Scientist: A phenylalanine sits amid the helical site on our target, the LRP2-binding protein from Schistosoma, with aliphatic and polar side chains around it.

The target sequence is: MYLYGIGVKENCDNALFCLSEASARGSLYAKANLIYFYYRRKMFTNVCYLASRMVTCDNFVTTSECIQTFQYRAMSMACFLYALCLKSGKGVQKNELLADQLFSKSVEWDPSLAARYVNLVIAGEL

The starting minibinder, 63 residues long, is: NKEEEIEIVISIIRAMLRRVKGKKGYKEWEKIAAKLLSSPSSSSSETFEKLVKDFIDEFKKAA

The two are predicted to dock like this:
């Protein structure tokens, strides 16, 4: 009863806890999803803190093309979401020059992801 | 808000256009982008969204 009766909101908190643990272990995919989760919750300071560290990383070991694809998508997500914050000054001082550079990096990392995210921006979901 | 979203989309469109500069078909993408840039706060958001979709579709062919 005690543990079961608080399921809905704790499911969101549990998802956040799991993503934080995986991010601390250095998984790029987990970090990108955590950044996305924070962005959707409008926790922009957390977005910028994590994304700024991630977008400067360009050395990672890959053992398969599948893992590399997820890593490229993760980098594209982090660049895009950080650029959104920089463009609007949400959670960070507004910096349009850096934002445009990061939009370019997002397109370079995964152009299909960047294109999908443009559609999300237009739909008002980002 | 809406103006902010348009400015963001324009920034991304410019980044995408820069990526395909010099590639075959660039002039067609540049024409679509020019329409977007000339009426960023167009009288119809449906027109803007369609132009963005058209650009994205052309961009995917080159990327």
């Amino acid at each position: 009863m005690y543990l079961y009766g608080i399921g809905v909101k704790e499911n969101c908190d549990n998802a956040l806890f799991c993503l934080s643990e995986a991010s601390a272990r250095g998984s790029l995919y987990a970090k990108a999803n955590l950044i996305y989760f924070y962005y959707r919750r409008k926790m922009f300071t957390n977005v910028c803190y994590l994304a700024s560290r991630m977008v400067t990383c360009d050395n990672f070991v890959t053992t398969s093309e599948c893992i590399q694809t997820f890593q490229y998508r993760a980098m594209s997500m982090a660049c895009f979401l950080y650029a959104l914050c920089l463009k609007s000054g949400k959670g960070v001082q507004k910096n349009e020059l850096l934002a445009d550079q990061l939009f370019s990096k997002s397109v370079e990392w995964d152009p299909s992801l960047a294109a999908r995210y443009v559609n999300l921006v237009i739909a008002g979901e980002l | 808000n809406k103006e902010e979203e348009i400015e963001i989309v324009i920034s991304i469109i410019r980044a995408m256009l820069r990526r395909v500069k010099g590639k075959k078909g660039y002039k067609e993408w540049e024409k679509i982008a020019a329409k977007l840039l000339s009426s960023p706060s167009s009288s119809s958001s449906e027109t803007f969204e369609k132009l963005v979709k058209d650009f994205i579709d052309e961009f995917k062919k080159a990327a």

How do they meet?

Colleague: That residue is the target's Phe103, which joins Phe80 and Val118 around the binder's Ile12. Binder helix 1 crosses this patch, while helix 3 runs along the target from Pro111 to Ile122. All the structures and effects here come from comparing computed predictions of the interface, and none is measured.

Scientist: What do Ala15Met and Arg18Thr do to the binder?

Colleague: They are predicted to be harmful. Position 15 trades target Ser104 for Asp100, and Thr18 loses arginine's hydrogen bond to Ser104. Leaving that serine may be the cost.

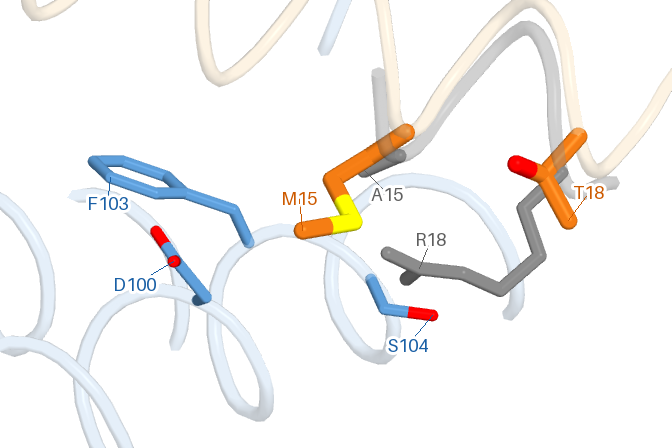
Ala15Met and Arg18Thr, with old side chains gray, new ones orange, and target Asp100, Phe103 and Ser104 blue. Each close-up shows one of several predicted models, with close polar atoms joined by dashes; some don't hold up in repeat predictions, and the text doesn't count them.

Scientist: And Glu4Gln with Val52Asn?

Colleague: This mutant is far less likely to bind, by the model, and has no reliable placement. Glu4 originally hydrogen-bonds to target Ser88, and Val52 rests against target Ile122. A polar amide may suit that isoleucine poorly, but neither mutation is isolated.

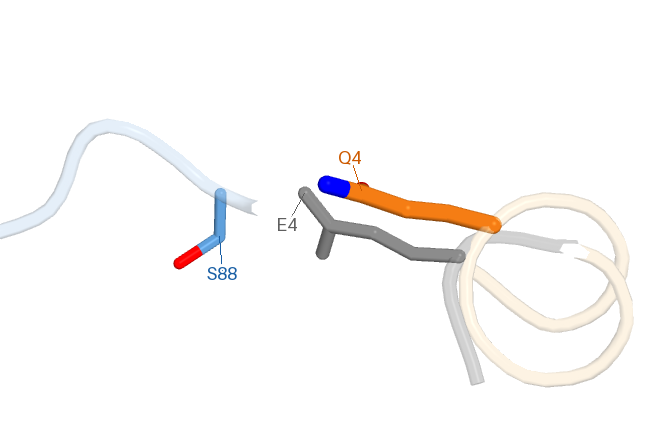
Glu4Gln beside target Ser88.

Scientist: What about Ile12Tyr and Arg18Pro?

Colleague: The pair is predicted to be very harmful, and no dependable complex emerges. Tyrosine adds bulk at the phenylalanine patch, while proline removes the side chain bonded to target Ser104 and may disrupt helix 1.

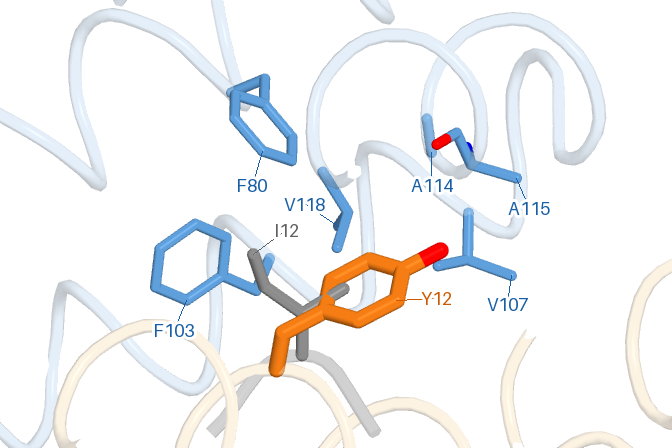
Ile12Tyr among target Phe80, Phe103 and Val118.

Scientist: How do Ile12Val and Arg19His fare?

Colleague: They are predicted to be helpful, and both carry forward in the best design so far. Val12 keeps target Phe80, Phe103 and Val118, His19 keeps target Val107, and binder Val9 now reaches Val118. The smaller valine may let the helix settle more comfortably, though the contacts change little.

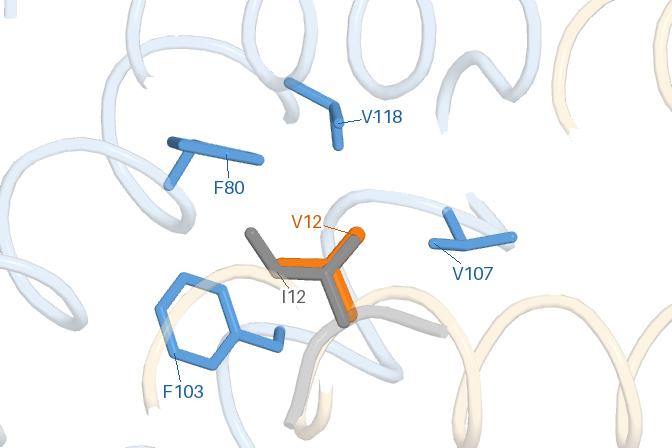
Ile12Val with target Phe80, Phe103, Val107 and Val118.

Scientist: Suppose we add Ser11Glu and Phe59Gln.

Colleague: Binding becomes much less likely, by the model, and the binder shifts. Ser11 hydrogen-bonds to target Lys87 and Asp100, whereas glutamate puts a negative charge beside that aspartate. Gln59 loses the ring's contacts with target Pro111 and Ala115. Repulsion and lost packing could both contribute.

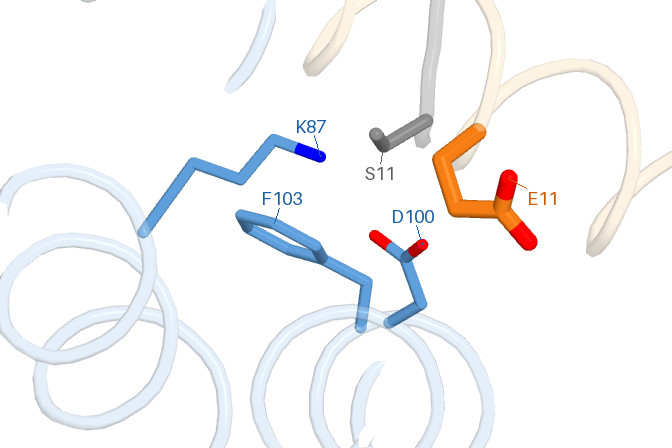
Ser11Glu near target Lys87, Asp100 and Phe103.

Scientist: What follows from Val52Leu and Phe59Tyr?

Colleague: These are predicted to be harmful. Leu52 reaches target Val118, but binder Ile56 loses it, and Tyr59 keeps target Pro111 while losing Ala115. The larger side chains may disturb how helix 3 sits.

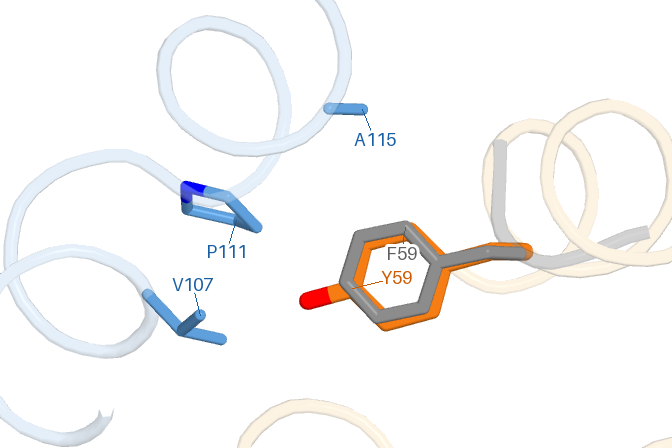
Phe59Tyr with target Val107, Pro111 and Ala115.

Scientist: And Glu4Ile plus Glu49Asn?

Colleague: That mutant is more likely to bind, by the model, and becomes the best design so far. Ile4 lies against target Ser88 in place of a hydrogen bond, and Asn49 only grazes target Ile122, which binder Lys53 now meets. Nonpolar packing or shedding negative charge might explain the gain.

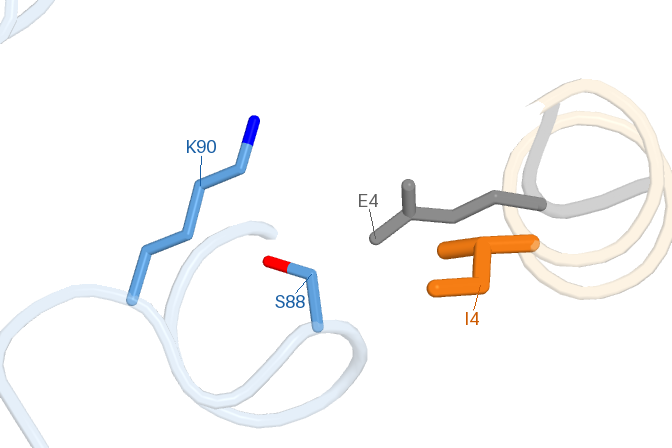
Glu4Ile beside target Ser88 and Lys90.

Scientist: From there, what about Val9Leu and Phe59Asn?

Colleague: They are predicted to be strongly harmful. Leu9 firms up a faint contact with target Ile122, but Asn59 lets go of target Pro111 and Ala115, and helix 3 changes partners. As with glutamine, an amide seems a poor substitute for this ring.

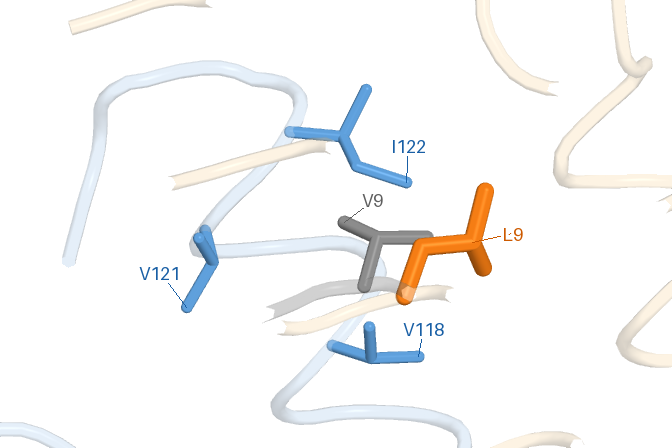
Val9Leu facing target Val118, Val121 and Ile122.

Scientist: How about Ile4Arg with Val52Leu?

Colleague: By the model, it is less likely to bind. Arg4 hydrogen-bonds to the target's Tyr39, Ser88 and Leu126 backbone, but approaches its positive Lys90, which may offset those bonds. Leu52 keeps target Ile122, while binder Lys53 loses it.

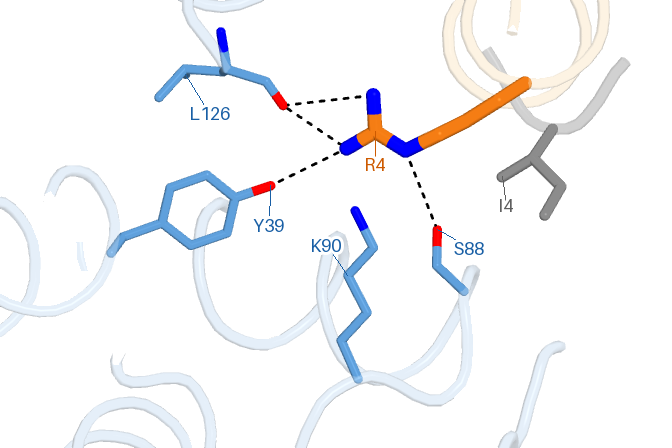
Ile4Arg with target Tyr39, Ser88, Lys90 and Leu126.

Scientist: What do Ile4Ser and Val12Ile give?

Colleague: A mutant less likely to bind, by the model. Ser4 has no lasting hold on target Ser88, while Ile12 touches the same residues as valine. Lost packing at position 4 is plausible, though extra bulk at 12 may also matter.

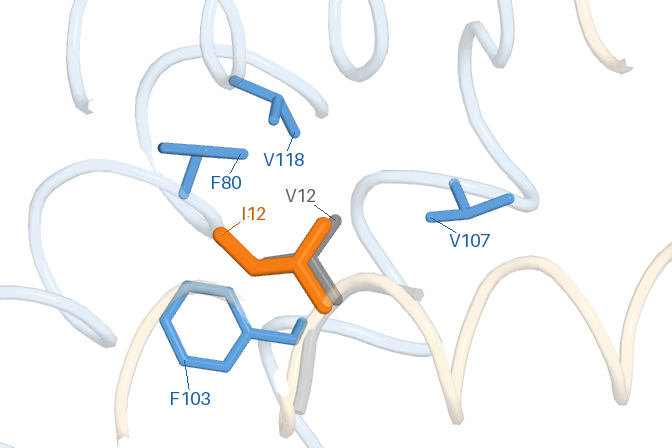
Val12Ile among target Phe80, Phe103 and Val118.

Scientist: And Ala15Asp with Ile56Trp?

Colleague: These are predicted to be severely harmful, leaving the binder's position uncertain. Tryptophan may be too big for the place Ile56 occupies against target Ala115 and Val118. Aspartate also brings charge where alanine meets target Ser104.

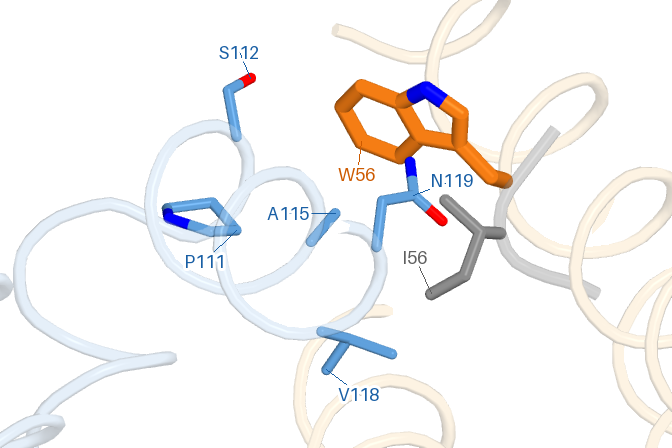
Ile56Trp near target Ala115, Val118 and Asn119.

Scientist: What happens with His19Arg and Lys60Thr?

Colleague: They are predicted to be harmless but bring no gain, so neither is kept. Arg19 adds a salt bridge to target Glu108, while Thr60 nearly leaves target Ala115 and binder Ser11 loses its bond to target Lys87. These changes may cancel.

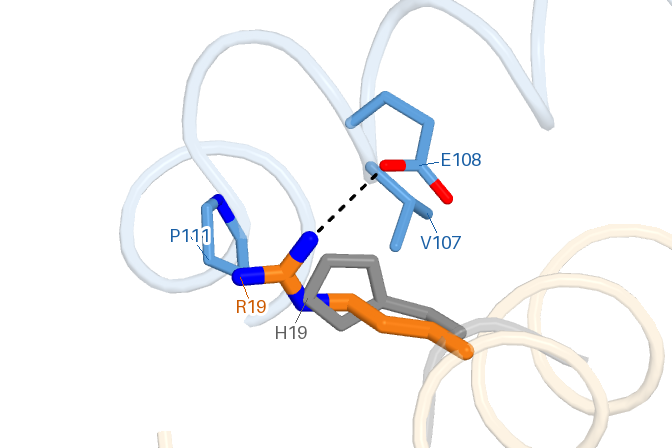
His19Arg with target Val107, Glu108 and Pro111.

Scientist: And with Glu7Phe and His19Asp?

Colleague: The model makes binding far less likely. Phe7 removes a negative charge near target Glu96 but only brushes Lys87. Asp19 keeps target Val107 and loses Pro111, and its charge may be unwelcome near target Glu108.

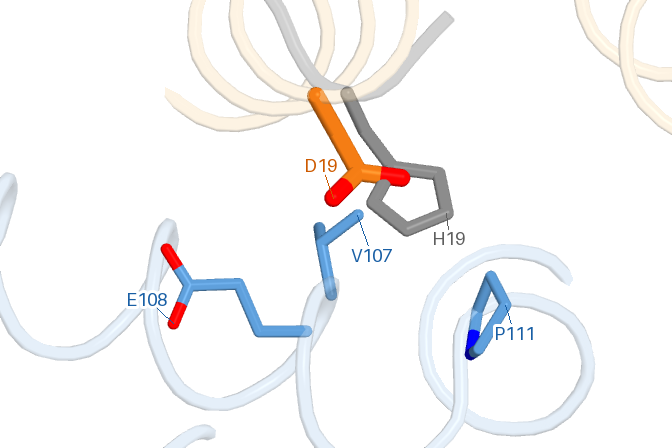
His19Asp with target Val107, Glu108 and Pro111.

Scientist: How do Ile4Thr and Ile8Leu compare?

Colleague: The combination is predicted to be harmful. Thr4 still meets target Ser88, and Leu8 adds target Phe103 to Leu84 and Lys87. The contacts don't explain the decline.

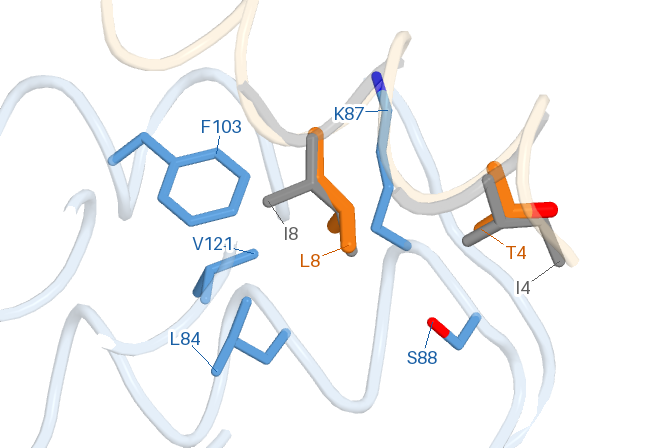
Ile8Leu and Ile4Thr near target Leu84, Lys87, Ser88 and Phe103.

Scientist: What of Glu5Phe and Lys60Phe?

Colleague: This mutant is less likely to bind, by the model. Phe5 settles on target Val121 and Ile122, and Phe60 adds target Ser112 to Ala115. However, binder His19 loses target Pro111 and binder Lys53 loses Ile122, so the rings may gain contacts at others' expense.

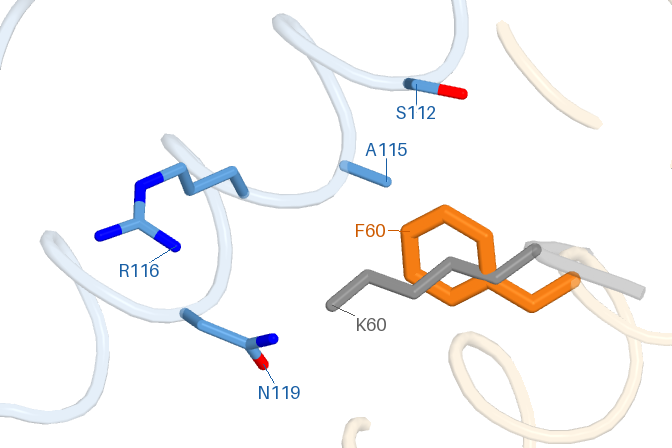
Lys60Phe beside target Ser112, Ala115, Arg116 and Asn119.

Scientist: And Glu5Tyr with Val12Tyr?

Colleague: Together they are predicted to be harmful. Tyr5 meets target Val121, and Tyr12 extends its contacts to target Val107 and Ala114. Yet binder Ser11 loses its bond to target Asp100, and binder Met16 loses target Val107 and Ala115. Tyrosine apparently fits at 12 by displacing its neighbours.

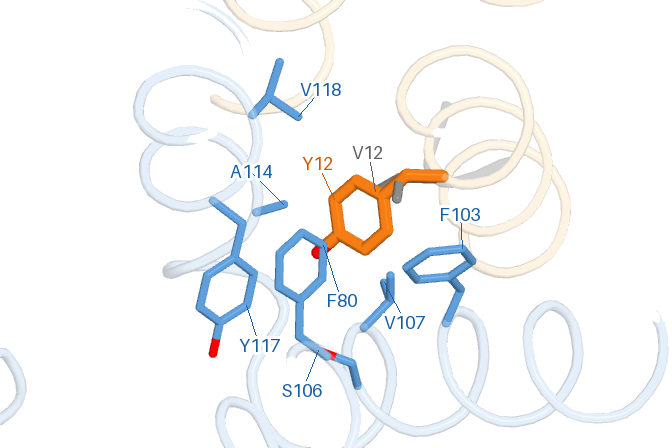
Val12Tyr among target Phe80, Phe103, Val107, Ala114 and Val118.

Scientist: What about Val12Lys and His19Phe?

Colleague: Binding is far less likely, by the model, with no trustworthy arrangement to inspect. Burying lysine's charge in valine's hydrophobic place is the likely problem, though Phe19 may contribute.

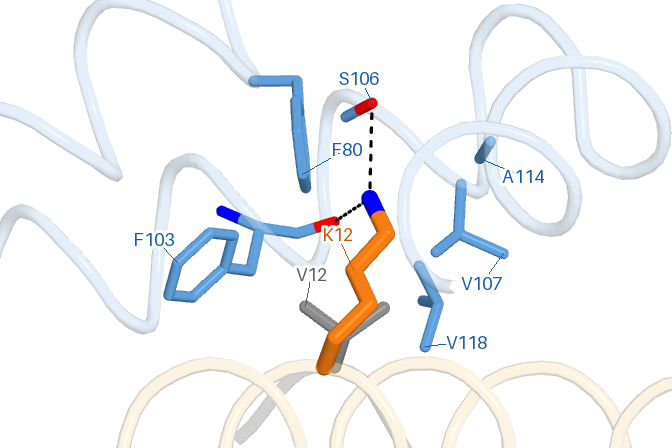
Val12Lys with target Phe80, Phe103 and Val118.

Scientist: How do Glu5Met and Lys53Ser fare?

Colleague: The mutant is about as likely to bind, by the model, so the best design so far stands. Met5, like glutamate, only skims target Val121. Ser53 gives up target Ile122, suggesting that contact is dispensable.

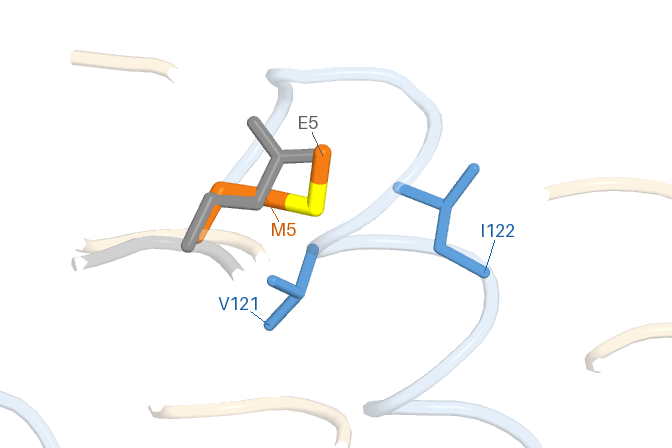
Glu5Met near target Val121 and Ile122.

Scientist: And Ala33Phe with Val52Ala?

Colleague: They are predicted to be helpful, and both are kept. Position 33, on helix 2, has no stable target contact before or after. Ala52 mostly withdraws from target Ile122, while binder Val9 gains target Val118 and Ile122, and binder Ile8 gains target Val121. Alanine may make room for helix 1, but an indirect effect of Phe33 is also possible.

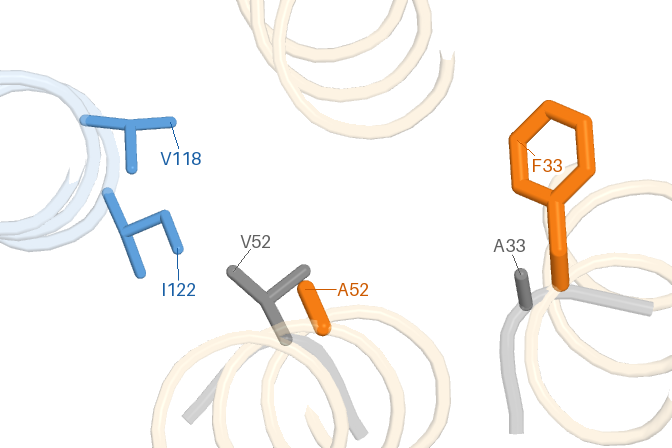
Val52Ala and Ala33Phe, with target Val118 and Ile122.

Scientist: Which design is best overall?

Colleague: That one, combining Glu4Ile, Ile12Val, Arg19His, Ala33Phe, Glu49Asn and Val52Ala. By the model, it is far more likely to bind than the starting design, and its interface is predicted with confidence.

Its sequence is: NKEIEIEIVISVIRAMLRHVKGKKGYKEWEKIFAKLLSSPSSSSSETFNKLAKDFIDEFKKAA

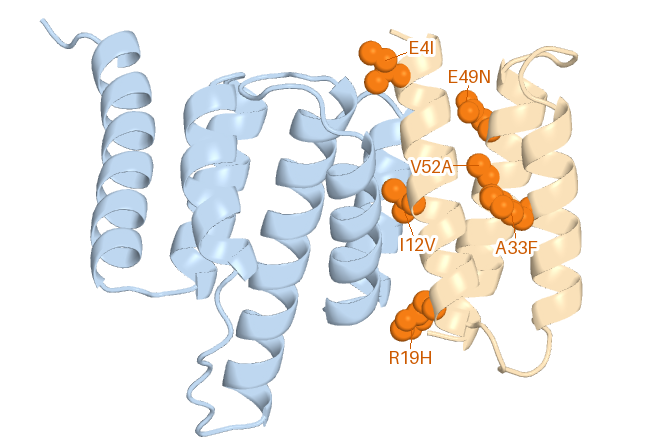
The final complex, with the target pale blue, the binder pale orange and side chains that differ from the start as orange spheres.

Scientist: So what does this target want from a binder?

Colleague: The mutations come in pairs, so individual preferences are inferences. On helix 1, the predictions favor compact, nonpolar Val12 against target Phe80, Phe103 and Val118, supported by hydrophobic Ile4, Ile8, Val9 and Met16 and a small Ala15. Polar partners line that core: Ser11 for target Lys87 and Asp100, Arg18 for target Ser104, and histidine or arginine at 19 near target Glu108. On helix 3, they favor a small residue at 52, Ile56 against target Ala115 and Val118, and Phe59 against target Pro111.

They disfavor charge or a large ring at 12, acids at 11, 15 and 19, proline within helix 1, amides at 59, and extra bulk at 52 or 56. Added contacts alone do not make predicted binding more likely, especially when they displace existing ones.